Designing a minibinder against a bacterial DUF1232 domain-containing protein

This site on a bacterial DUF1232 domain-containing protein posed a problem of mixed chemistry. Leucines and aromatic rings lay among acidic and basic side chains, so a binder had to cover nonpolar surface while accommodating the charges beside it.

Target sequence: MTDLELLKALDKWIQTLSEDAKELRAAIDLPDTSREAKKLLVGGLSYLIMKIDLIPDYIGGVGVLDDASVLRVAAFEALKAGMPSASDRFKEIAGDLELVKLLLEDHYDKFSAYVVGLPDKRIRNRTADVILDEKGAMDQFDREIEDEVRGYKPKPLGENERTLREFRSFIKTKVL

The starting minibinder had 64 residues and met the target with two helices: SEELRELRRIAESLLRFALRNLRNAQRAGDEIGFRFYFAIIRFLLRVLRRIDAEEARERRRRAQ

All structures and outcomes here were computed, not measured, and real binding may differ. Each round was built on, and compared with, the best design so far.

1. In a word, the prediction for A18→G was neutral. Alanine in the binder's first helix only grazed target V62, and so did glycine, suggesting that the methyl group contributed little. The starting design was retained.

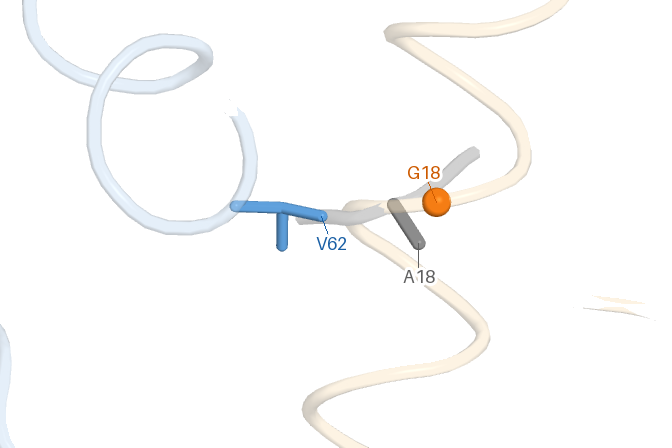
A18→G beside target V62, with the old side chain in gray, the new one in orange and target residues in blue. Each close-up shows one of several predicted models, with close polar atoms joined by dashes; the text counts only contacts that most of the models share.

2. Once L7→H was made, the binder was predicted to hold the target more tightly. This first-helix leucine had rested against target L4, L7 and K8. Histidine kept L4 and K8, while binder F38 gained contact with target H7's distant counterpart on the target, H107. A more polar ring may have suited a spot bordered by both leucine and lysine. The replacement was carried forward.

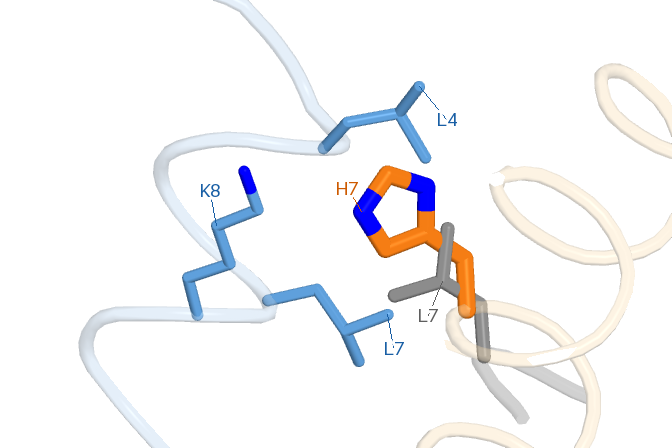
L7→H with target L4, L7 and K8.

3. Applied to this binder, L44→Q was predicted to be highly detrimental. Both second-helix side chains merely brushed target L7, but binder I10, A11 and L14 lost their contacts with target D11, L7 and L10, respectively. The polar amide may have disturbed nonpolar packing that supported the first helix. Leucine stayed.

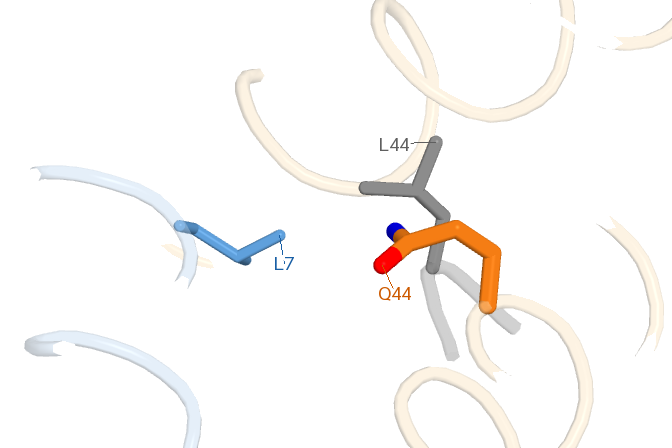
L44→Q beside target L7.

4. L45→F probably made no difference to modelled binding. Leucine and phenylalanine both lay against target F167 from the second helix, so the larger ring apparently did the same nonpolar job. It was not kept.

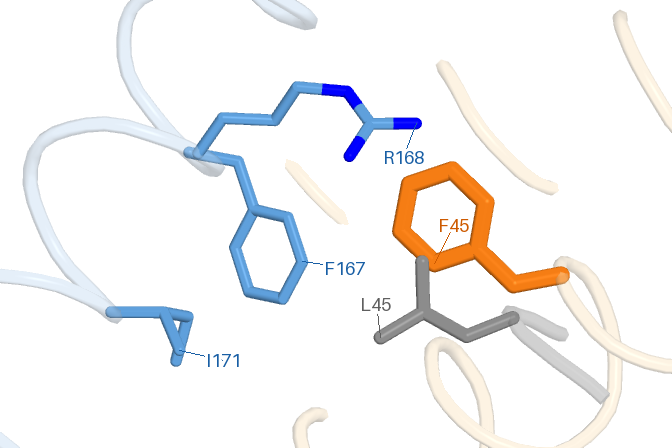
L45→F with target F167, R168 and I171.

5. The computed verdict on F38→Y came down to one word: neutral. The second-helix ring exchanged its contact with target H107 for one with target L176, perhaps an even trade. Phenylalanine remained.

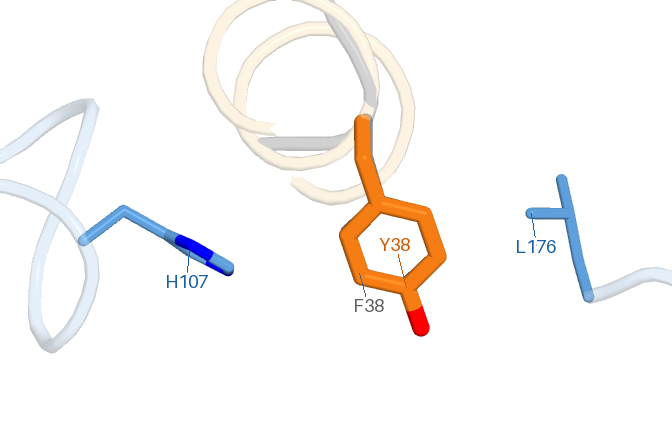
F38→Y with target H107 and L176.

6. With L14→W, I32→F and V47→A in place, tighter binding was predicted. On the first helix, leucine had touched target L10, whereas tryptophan spanned target L7, L10, D11, I14, L65 and L157. On the second, phenylalanine kept isoleucine's contacts with target F111 and Y114 and added Y47 and V70, while alanine, like valine, met target D3. The pose shifted. The larger aromatics plausibly filled nonpolar space, though no replacement could be credited alone. All three were carried forward.

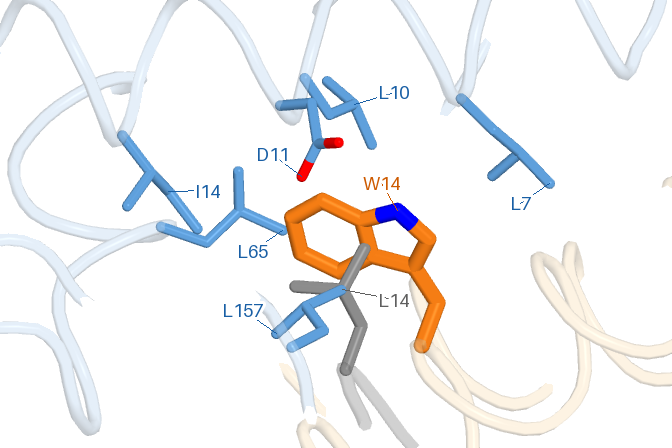
L14→W among target L7, L10, D11, I14, L65 and L157.

7. In this binder, R50→E was predicted to be detrimental to binding. The second-helix arginine had formed a salt bridge with target D3, and glutamate put a negative charge beside that same aspartate. Turning attraction into repulsion likely explained the loss, and arginine stayed.

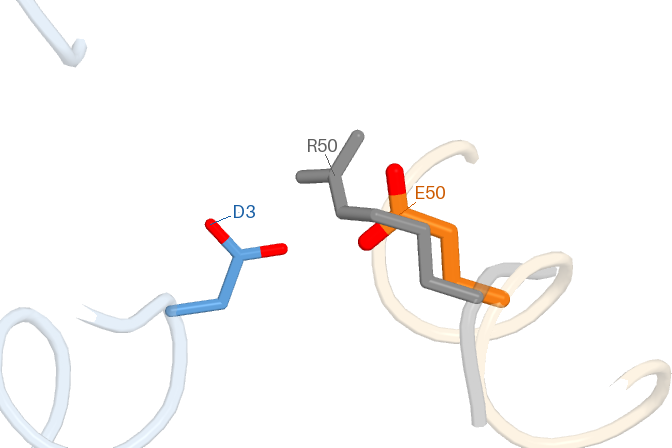
R50→E beside target D3.

8. F17→N probably impaired binding severely, according to the prediction. The first-helix ring had leaned on target L157, but asparagine met target V62 in a shifted pose, and binder Y37 lost its hydrogen bond to the backbone of target L65. A small polar side chain seemed unable to seat the helix as the ring had. It was rejected.

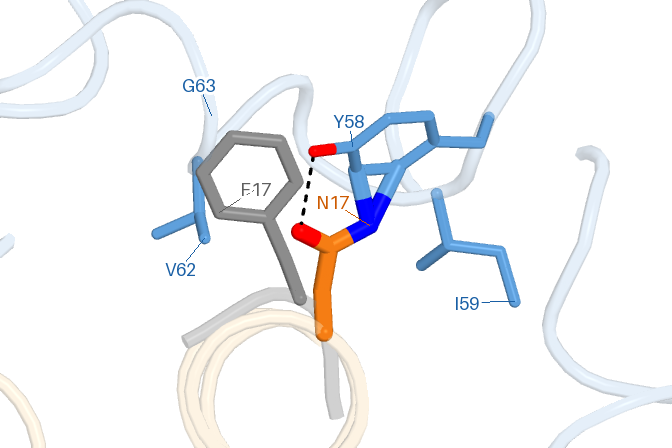
F17→N with target Y58, I59, V62 and G63, the old binder laid onto the new pose.

9. Summed up briefly, the prediction for R20→Y, F32→W and R42→K was far worse. In the first helix, tyrosine met target V62, where arginine had skimmed target T163 and F167. Tryptophan kept target Y114 and reached K110 but lost Y47, V70 and F111. Binder R42, on the second helix, had bonded to the backbone of target L104 and formed a salt bridge with target D106; lysine instead hydrogen-bonded to target H107. Either second-helix loss could have mattered, and nothing was kept.

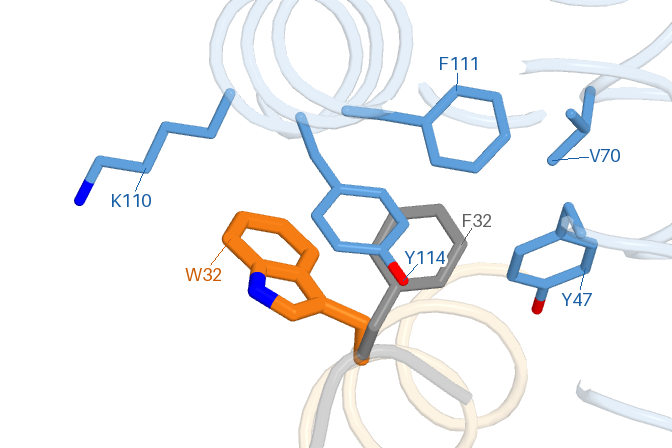
F32→W with target Y47, V70, K110, F111 and Y114.

10. After R35→N, the binder was expected to bind much as before. The second-helix arginine had sat near the like charge of target K110, while asparagine made only glancing contact with target H107. Removing that apparent repulsion brought no clear benefit, so arginine remained.

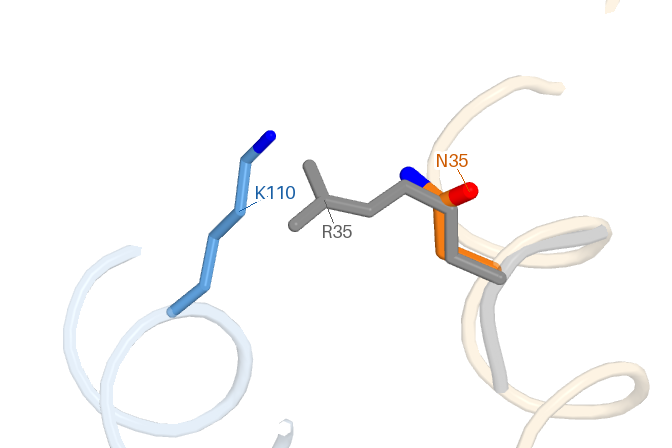
R35→N near target K110.

11. Applied to the best design so far, N24→E was predicted to be neutral. This first-helix asparagine had no lasting target partner, and glutamate scarcely reached target I55, so the new charge seemed to have little to act on. It was not adopted.

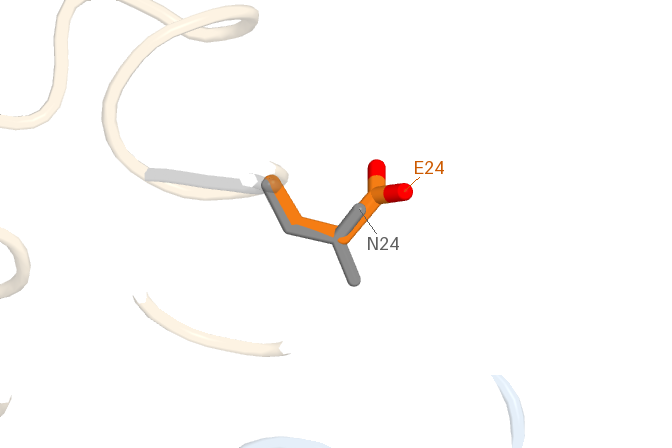
N24→E, with no target residue close enough to be drawn.

12. Together, L19→I, D30→L and R35→S probably weakened modelled binding. Binder L19, on the first helix, had covered target F167, F170 and I171, but isoleucine reached only F167. Binder loop position 30 touched target L54 with either side chain, and serine hydrogen-bonded to target H107. Isoleucine's branching near the backbone may have fitted the nonpolar patch less well, although it was not tested alone. The set was dropped.

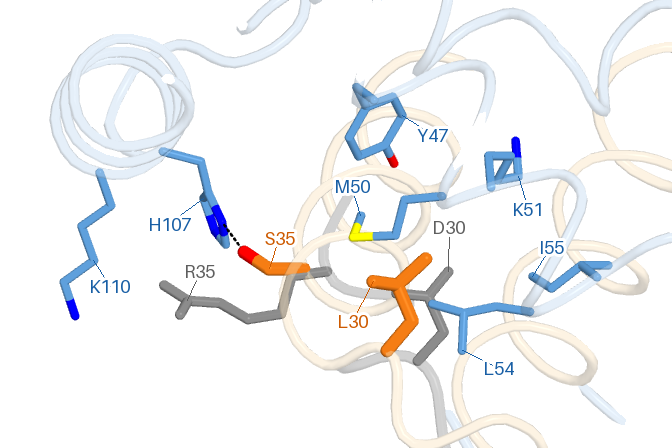
D30→L and R35→S with nearby target residues, including L54, H107 and K110.

13. Put shortly, the computed result for W14→D was much worse. Tryptophan's broad contact across the target's L7, L10, D11, I14, L65 and L157 gave way to contact with V62, and the pose moved. A short, charged side chain was presumably ill suited to a largely nonpolar pocket already bordered by an aspartate. Tryptophan stayed.

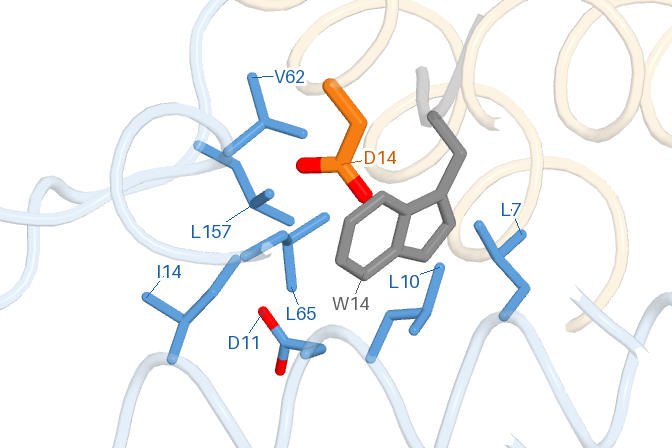
W14→D with target L7, L10, D11, I14, V62, L65 and L157.

14. Once H7→L, W14→D and R35→N were combined, predicted binding was far poorer. The binder could not be placed reliably on the target, so no new contacts could be read. Aspartate was the likeliest cause, since it had been very damaging alone and R35→N had been neutral, but undoing the histidine may have contributed. None was retained.

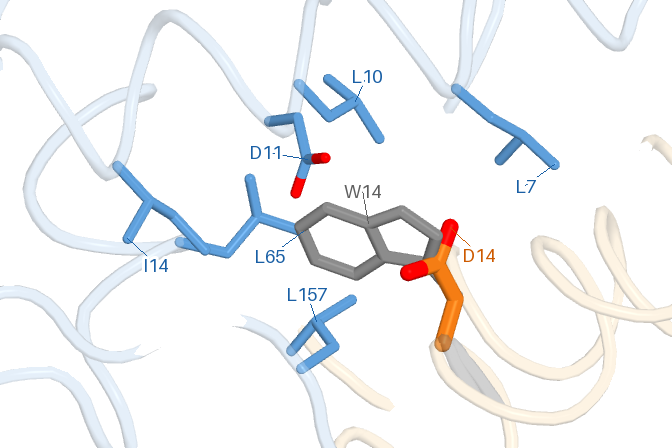
W14→D with target L7, L10, D11, I14, L65 and L157, the variant laid onto the earlier design's pose.

15. As a set, H7→L, L19→Q and I41→V were predicted to harm binding. In a shifted pose, leucine touched target L7 and K8 in place of histidine's partner, target L4. Glutamine lost hold of target F167, F170 and I171, and the second-helix valine gave up a faint contact with target V175. Losing the nonpolar contacts of binder L19 was a plausible cause, though not an isolated one. The set was discarded.

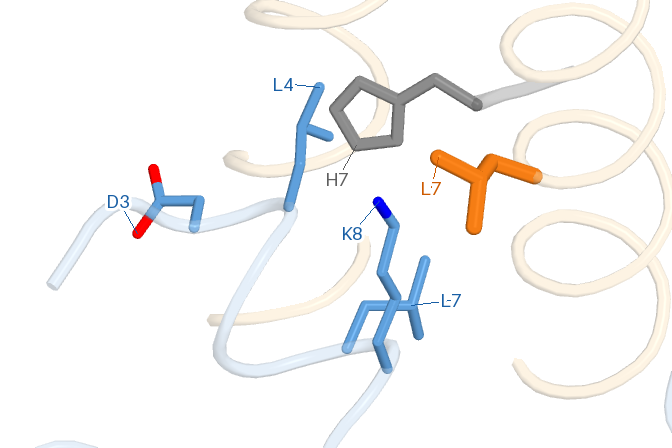
H7→L with target D3, L4, L7 and K8.

16. R23→F, F32→M and A47→K probably impaired binding, as computed. First-helix position 23 switched from target F167 to F170. Methionine kept target F111 and Y114 but lost Y47 and V70, while lysine added a salt bridge to target D3. The new charge pairing may not have made up for poorer filling at position 32, but the effects could not be separated. None was carried forward.

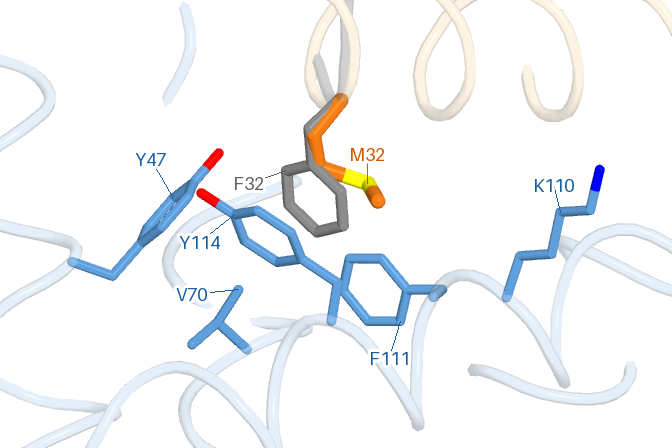
F32→M with target Y47, V70, K110, F111 and Y114.

The best design overall came from round 6. It carried L7→H, L14→W, I32→F and V47→A, had a confidently modelled interface, and was predicted to bind better than the start: SEELREHRRIAESWLRFALRNLRNAQRAGDEFGFRFYFAIIRFLLRALRRIDAEEARERRRRAQ

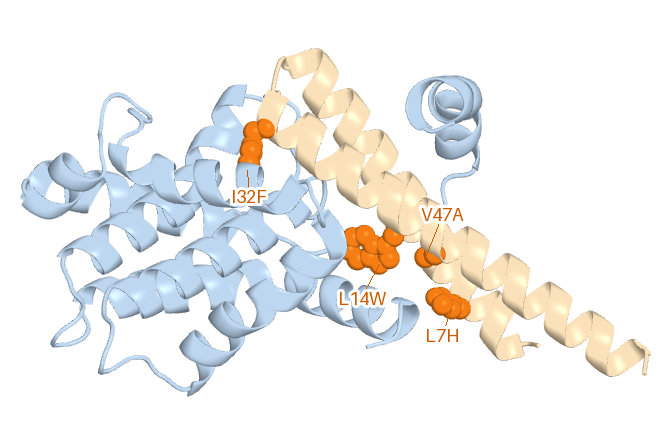
The whole final complex, with the target in pale blue, the binder in pale orange and side chains that differ from the start as orange spheres.

The predictions favored large nonpolar side chains along the binder's first helix: tryptophan at 14 among the target's leucines, phenylalanine at 17 against target L157 and, less certainly, leucine at 19 over target F167, F170 and I171. Histidine was preferred to leucine at binder position 7. On the second helix, leucine was favored over glutamine at 44. At 32, only phenylalanine reached target Y47 and V70, though that position was never varied alone. Binder F36, Y37 and F43 also made broad contacts but went untested.

Around this nonpolar core, the predictions favored a positive charge at binder 50 facing target D3, and the best design also paired binder R42 and R46 with target D106 and E105, respectively. The single replacements at binder 18, 24, 35, 38 and 45 changed little. The clearest things to avoid, as modelled, were an acid facing target D3 and small or polar substitutes for the nonpolar residues at binder 14, 17 and 44.